Interviewer: The target is a DUF1566 domain-containing protein from Betaproteobacteria.

Target sequence: MTARESIISQLAEGEVYIGSITNADGAGHHVILLPGDVEKTWTEAMKWAKEAGGDLPNRVEQALLYANHSDRFKKDWYWSNQKDEDGFAWYQYFLNGSQSGISQYYRLRAVAVRRLPIQ

Starting minibinder sequence: MSEEERRATNDEVLAVIKAYSKELSEKGELNEGAPGGLTEDMVLRRMDAYKQNNPEVTLAEFREKARKIKEDLVRRAEAAAQ

Structure prediction before any mutation:
Amino acid sequence: MTARESIISQLAEGEVYIGSITNADGAGHHVILLPGDVEKTWTEAMKWAKEAGGDLPNRVEQALLYANHSDRFKKDWYWSNQKDEDGFAWYQYFLNGSQSGISQYYRLRAVAVRRLPIQ
Amino acid sequence: MSEEERRATNDEVLAVIKAYSKELSEKGELNEGAPGGLTEDMVLRRMDAYKQNNPEVTLAEFREKARKIKEDLVRRAEAAAQ
């Protein structure tokens, strides 16, 4: 049984195996999408994702979500976990995959992921 | 007095920016990869800056000013491409 097959067999209801990311330093993780799609300010979204047992996606994970799983998302703006400059945070537009920063006080959409280290 | 004549909320301002951004994307006016190309970031920052400098703006006024900002950005990007 592969690591992927083992992970998929253990997913909770509503979770989706997204894939894995291996960084240039050789470290990496599997990305699992958690259930839920909410609208919140950046700070509220960060808290919500933590309470859901995960985190907001980072920008690399958002690119993977758009490239391979875009049909699971509304064509709307989704928060990442990455701050930009003071008072701003990064989001991805799931209509076209573009990423930018906006005031963290706007309410954008959010989803949560959890990460499992690649052994 | 209609909702269009009262001060715009952050949610309303964001909805206007999203609508214009979607319009530009669907028309193929965004060019993230080209020097001088119009990017979503440029659209967002310019329209948000208007709101920040005019915090009492009504929704009707914001929609009209954002439209003019959008048109100016398209013109500048077209000029830069020539």
């Amino acid at each position: 049984m592969t690591a992927r097959e083992s992970i998929i067999s253990q997913l909770a209801e509503g979770e989706v195996y997204i894939g894995s990311i291996t960084n240039a330093d050789g470290a990496g993780h599997h990305v699992i999408l958690l259930p839920g799609d909410v609208e919140k300010t950046w700070t509220e979204a960060m808290k919500w994702a933590k309470e859901a047992g995960g985190d907001l996606p980072n920008r690399v994970e958002q690119a993977l979500l758009y490239a391979n799983h875009s049909d699971r998302f509304k064509k709307d703006w989704y928060w990442s976990n990455q701050k930009d400059e003071d008072g701003f945070a990064w989001y991805q537009y799931f209509l076209n995959g573009s990423q930018s920063g906006i005031s963290q006080y706007y309410r954008l959409r959010a989803v949560a992921v959890r990460r499992l280290p690649i052994q | 007095m209609s909702e269009e004549e009262r001060r715009a909320t952050n949610d309303e301002v964001l909805a206007v920016i999203k609508a214009y951004s979607k319009e530009l994307s669907e028309k193929g006016e965004l060019n993230e990869g080209a020097p001088g190309g119009l990017t979503e970031d440029m659209v967002l920052r310019r329209m948000d800056a208007y709101k920040q400098n005019n915090p009492e703006v009504t929704l009707a006024e914001f929609r009209e000013k954002a439209r003019k900002i959008k048109e100016d950005l398209v013109r500048r990007a077209e000029a830069a491409a020539q």

Designer: Every structure and outcome here is a computed prediction, with no binding measurements behind it.

Interviewer: The first step changes the binder's aspartate 11 to glutamine, in helix 1. How does it fare?

Designer: It scores below the starting design, which remains the parent, the best design so far. Asp11 forms a salt bridge with the target's Arg107. Neutral glutamine cannot pair charges that way, but the variant has no reliable pose, so the cause is uncertain.

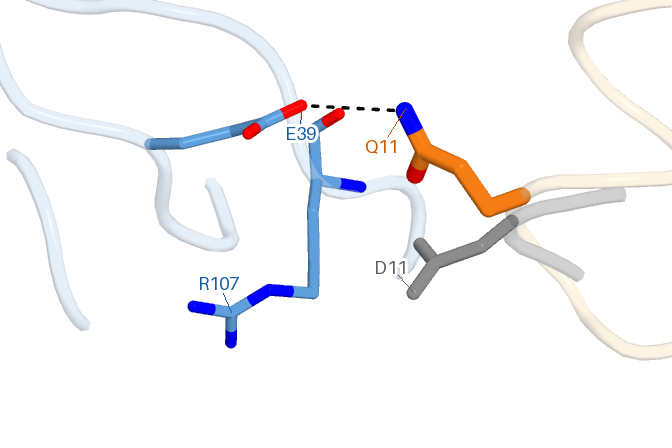
Aspartate 11 to glutamine near target Glu39 and Arg107, with the old side chain gray, the new one orange and target residues blue. Each close-up shows one of several predicted models, with close polar atoms joined by dashes; only those that persist from model to model count as bonds in the text.

Interviewer: What about aspartate 11 to tryptophan?

Designer: That scores far below the parent. A bulky ring replaces the partner of target Arg107, and the binder cannot be placed with confidence. Crowding is a possible reason.

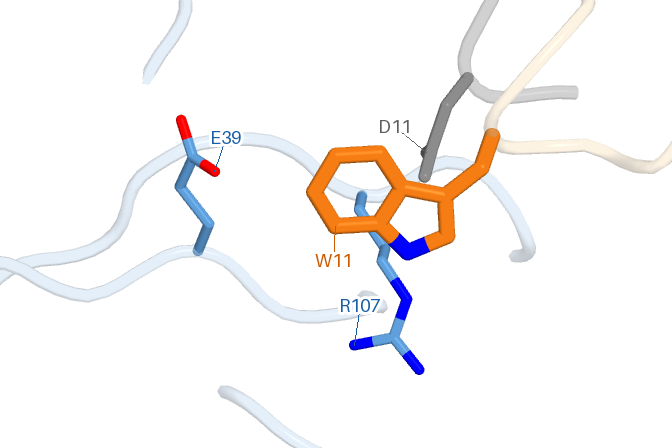
Aspartate 11 to tryptophan, beside target Glu39 and Arg107.

Interviewer: And serine 21 to isoleucine, further along helix 1?

Designer: It scores far above the parent and is carried forward. Serine only grazes the target's Trp77 and Tyr93, whereas isoleucine packs against both, probably giving their rings a better nonpolar partner. The binder's Glu40 also trades a hydrogen bond with target Trp77 for one with Asn96.

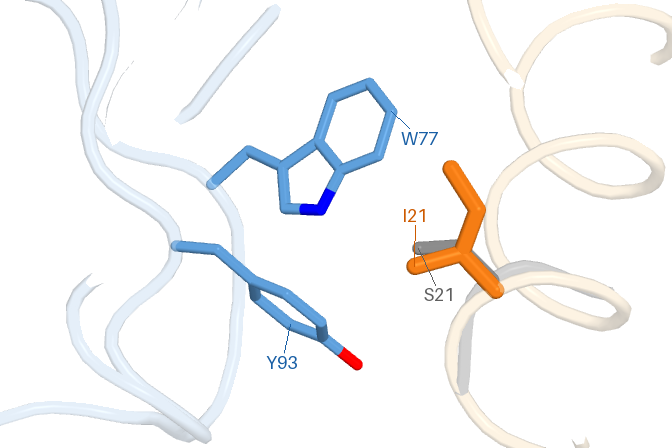
Serine 21 to isoleucine, with target Trp77 and Tyr93.

Interviewer: What does lysine 18 to tryptophan do in the same helix?

Designer: The variant scores far below the parent. Lys18 pairs its charge with the target's Asp76 while lying against Trp77. Tryptophan has neither that charge nor that flexibility, which may explain why no dependable pose emerges.

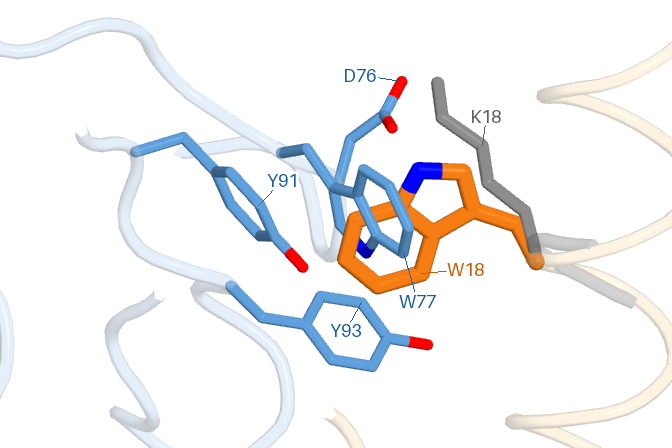
Lysine 18 to tryptophan, laid onto the parent's pose, with target Asp76, Trp77, Tyr91 and Tyr93.

Interviewer: Next is leucine 14 to tyrosine, also in helix 1.

Designer: This scores below the parent. Leu14 nestles among the target's Trp77, Tyr106 and Leu108. Tyrosine keeps those neighbours and adds Arg107, but the pose shifts. Despite new contacts elsewhere, binder Lys18 loses target Asp76 and Trp77, suggesting that the ring fits only by displacing the binder.

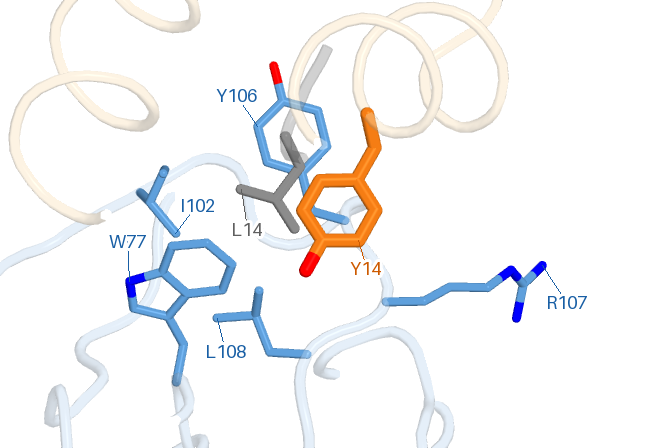
Leucine 14 to tyrosine, among target Trp77, Ile102, Tyr106, Arg107 and Leu108.

Interviewer: Over in helix 2, how does glutamate 40 to leucine compare?

Designer: It scores about level with the parent, so glutamate stays. Hydrogen bonds to the target's Asn96 and Ser98 give way to packing against Tyr93. Either the trade is even or neither interaction matters much.

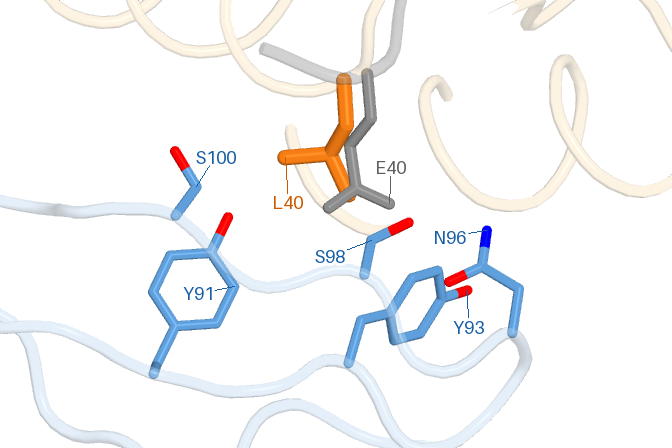
Glutamate 40 to leucine, near target Tyr93, Asn96 and Ser98.

Interviewer: And aspartate 48 to phenylalanine, in that helix too?

Designer: That substitution scores far below the parent. Asp48 rests against the target's Tyr106 and hydrogen-bonds to it. Phenylalanine is larger and cannot make that bond, though the resulting pose is too uncertain to show which matters.

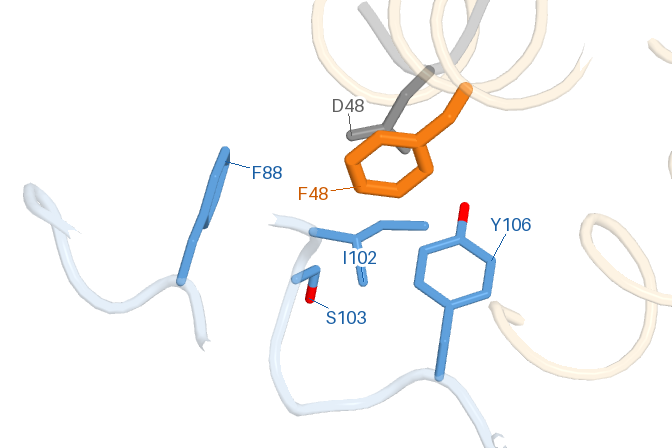
Aspartate 48 to phenylalanine, with target Phe88, Ile102, Ser103 and Tyr106.

Interviewer: Back in helix 1, what happens with isoleucine 17 to valine?

Designer: Valine scores below the parent. Both side chains only brush the target's Trp77. Binder Glu40 loses its hydrogen bond to target Asn96, but the contacts do not clearly explain the drop.

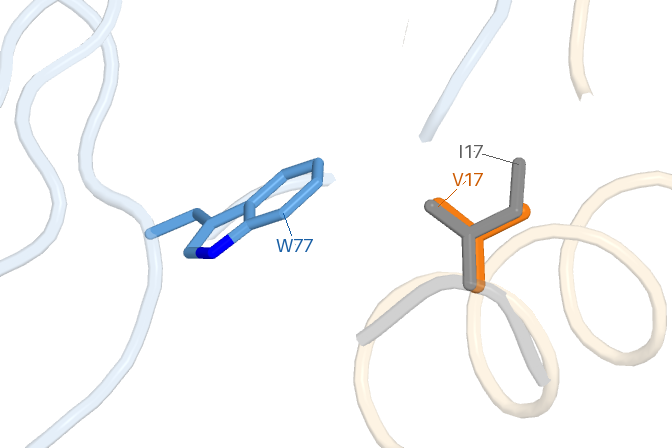
Isoleucine 17 to valine, beside target Trp77.

Interviewer: How about leucine 44 to phenylalanine, in helix 2?

Designer: It scores far below the parent. Either residue sits against the target's Trp77, Tyr91 and Ile102, so no partner is lost. Presumably the larger, rigid ring fits that space poorly, even though its hydrophobic character suits the surroundings.

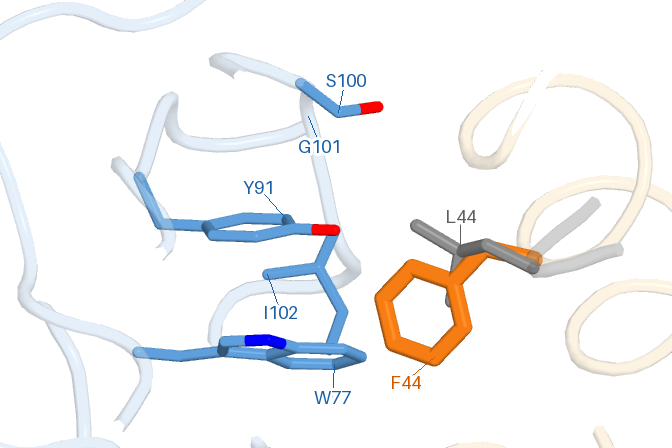
Leucine 44 to phenylalanine, with target Trp77, Tyr91 and Ile102.

Interviewer: The next step takes aspartate 11 to tyrosine.

Designer: This one scores far below the parent. The charge that pairs with target Arg107 is gone, and no trustworthy pose is found. Together with tryptophan, it suggests that aromatic bulk is unwelcome here.

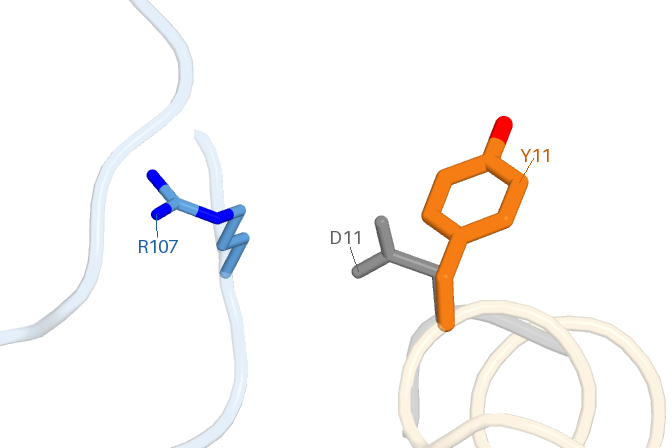
Aspartate 11 to tyrosine, beside target Arg107.

Interviewer: What comes of aspartate 48 to isoleucine?

Designer: Isoleucine scores far below the parent, with the binder's placement unresolved. Both nonpolar replacements remove the group that hydrogen-bonds to target Tyr106, so this position probably needs a polar side chain.

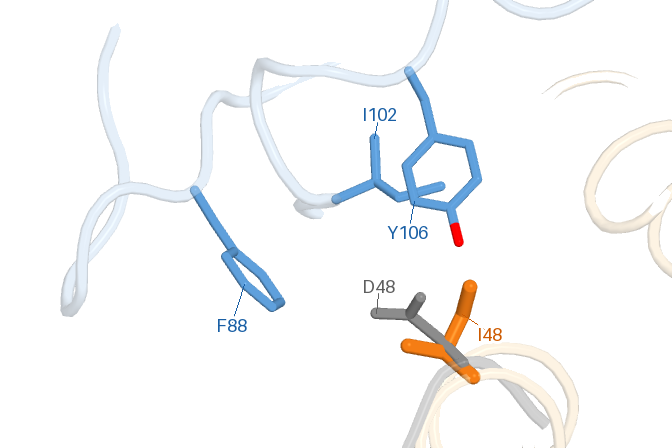
Aspartate 48 to isoleucine, near target Phe88, Ile102 and Tyr106.

Interviewer: And isoleucine 21 to glutamate?

Designer: It scores below the parent. Glutamate still lies against the target's Trp77 and Tyr93 and adds a hydrogen bond to Trp77, while binder Ser25 gains one to target Asn96. The likely cost is drawing a charge out of water onto an aromatic patch, which extra hydrogen bonds need not repay.

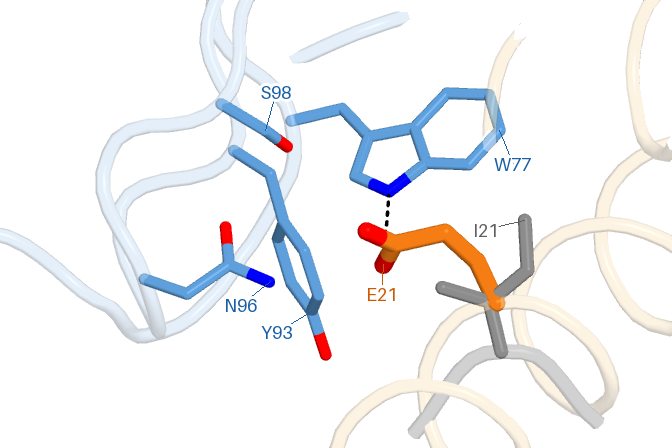
Isoleucine 21 to glutamate, with target Trp77, Tyr93, Asn96 and Ser98.

Interviewer: Where does leucine 14 to methionine land?

Designer: Methionine scores below the parent. It keeps the target's Tyr106 and Leu108 but leaves Trp77 for Ile102, and hydrogen bonds rearrange elsewhere. Compact, branched leucine seems to fit this site better than either a flexible chain or a ring.

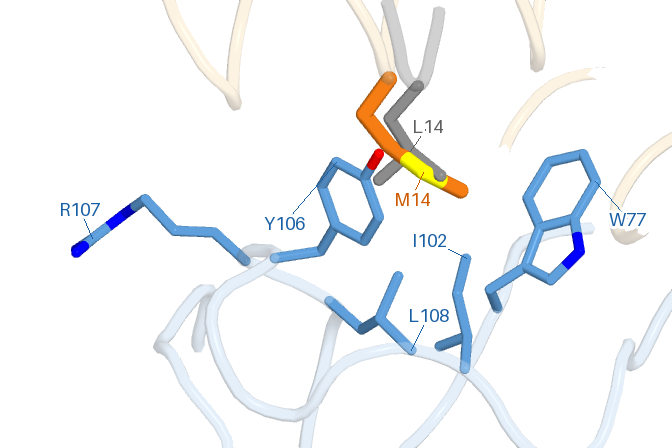
Leucine 14 to methionine, among target Trp77, Ile102, Tyr106 and Leu108.

Interviewer: What about serine 25 to threonine, toward the end of helix 1?

Designer: That scores above the parent and takes its place. Serine makes only glancing contact with the target's loop residues Leu95 and Asn96. Threonine packs against both and hydrogen-bonds to Asn96. Its extra methyl group plausibly fills space while the hydroxyl stays available for bonding.

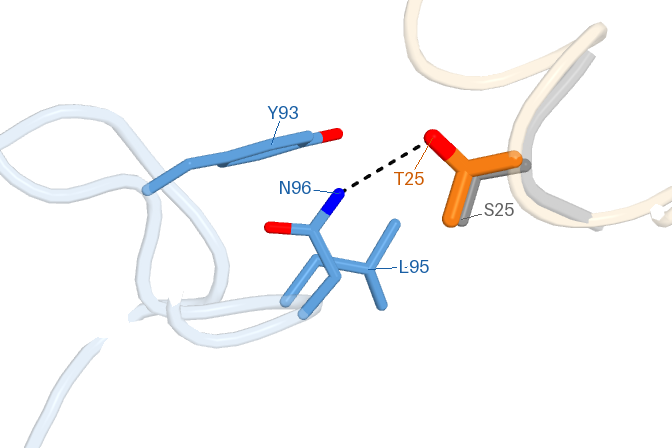
Serine 25 to threonine, near target Tyr93, Leu95 and Asn96.

Interviewer: How does glutamate 40 to glycine turn out?

Designer: It scores about the same as the parent and is not kept. Hydrogen bonds to the target's Tyr91, Asn96 and Ser98 disappear, and glycine makes no lasting contact. Given the leucine result too, those bonds appear to contribute little.

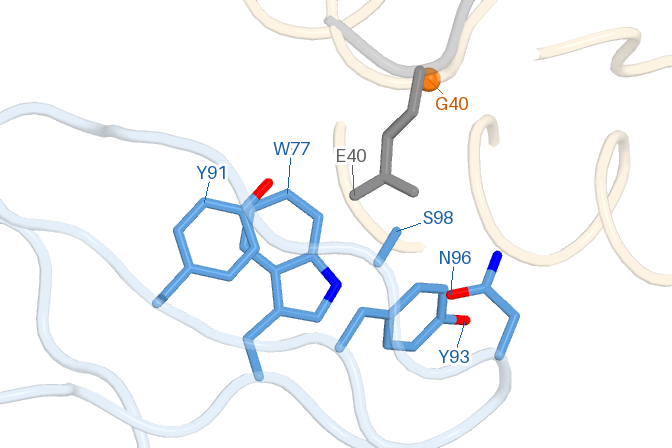
Glutamate 40 to glycine, with target Tyr91, Asn96 and Ser98.

Interviewer: And leucine 44 to valine?

Designer: Valine scores above the parent and is carried forward. It retains the target's Trp77 and Ile102 but gives up Tyr91. Meanwhile, binder Glu40 settles against target Tyr93 and Ser98, losing its hydrogen bond to the latter, and binder Asp41 packs against target Ser100. A smaller residue may let helix 2 sit more snugly, which also fits the phenylalanine result.

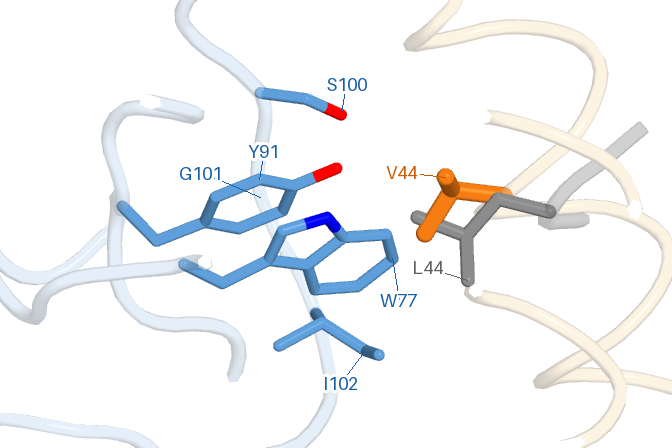
Leucine 44 to valine, with target Trp77, Tyr91, Ser100 and Ile102.

Interviewer: What does aspartate 11 to serine give?

Designer: It scores roughly even with the parent, which keeps aspartate. Serine loses the salt bridge to target Arg107 and finds no stable contact instead. The bridge therefore looks dispensable, and size better explains the glutamine, tryptophan and tyrosine results.

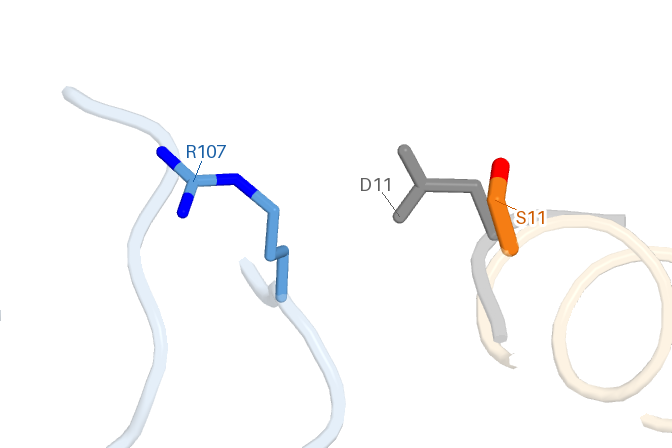
Aspartate 11 to serine, beside target Arg107.

Interviewer: And arginine 45 to glutamate, in helix 2?

Designer: The variant scores about level with the parent, so arginine stays. Arg45 forms a salt bridge with the target's Asp84 and leans on Phe88 and Gly101, while glutamate has no persistent contact. Since even reversing the charge is tolerated, these interactions seem peripheral.

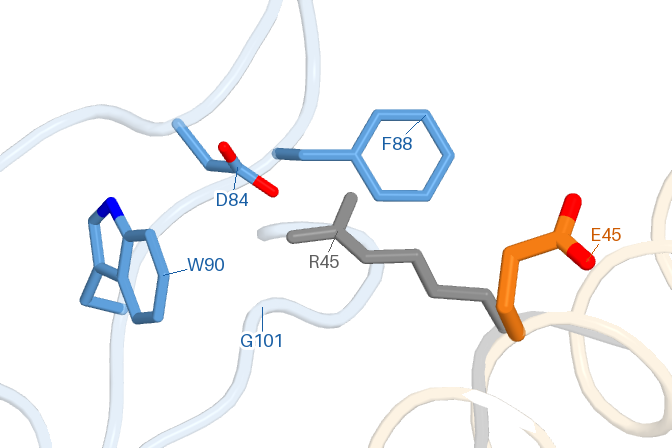
Arginine 45 to glutamate, near target Asp84, Phe88, Trp90 and Gly101.

Interviewer: Which design is best overall?

Designer: The one combining serine 21 to isoleucine, serine 25 to threonine and leucine 44 to valine. It scores far above the start, and its interface is predicted with confidence.

Its sequence: MSEEERRATNDEVLAVIKAYIKELTEKGELNEGAPGGLTEDMVVRRMDAYKQNNPEVTLAEFREKARKIKEDLVRRAEAAAQ

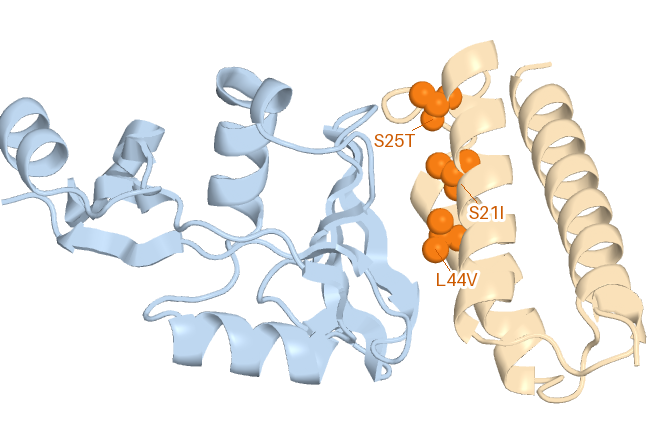
The final complex, with the target pale blue, the binder pale orange and side chains that differ from the start as orange spheres.

Interviewer: So what does this target want from a binder?

Designer: The predictions favor branched, nonpolar side chains around the target's Trp77. On the binder, that means leucine at 14, isoleucine at 17 and 21, and the smaller valine at 44. Around that core, they favor binder Lys18 opposite target Asp76, Thr25 against the target's Leu95 and Asn96, and Asp48 hydrogen-bonded to target Tyr106. Binder position 11 does best small, as aspartate or serine, while 40 and 45 tolerate the substitutions tried despite their modelled contacts.

The predictions argue against aromatic rings at binder positions 11, 14, 18 and 44, nonpolar residues at 48 and a negative charge at 21. Across these steps, fitting the target's hydrophobic surface appears to matter more than adding contacts.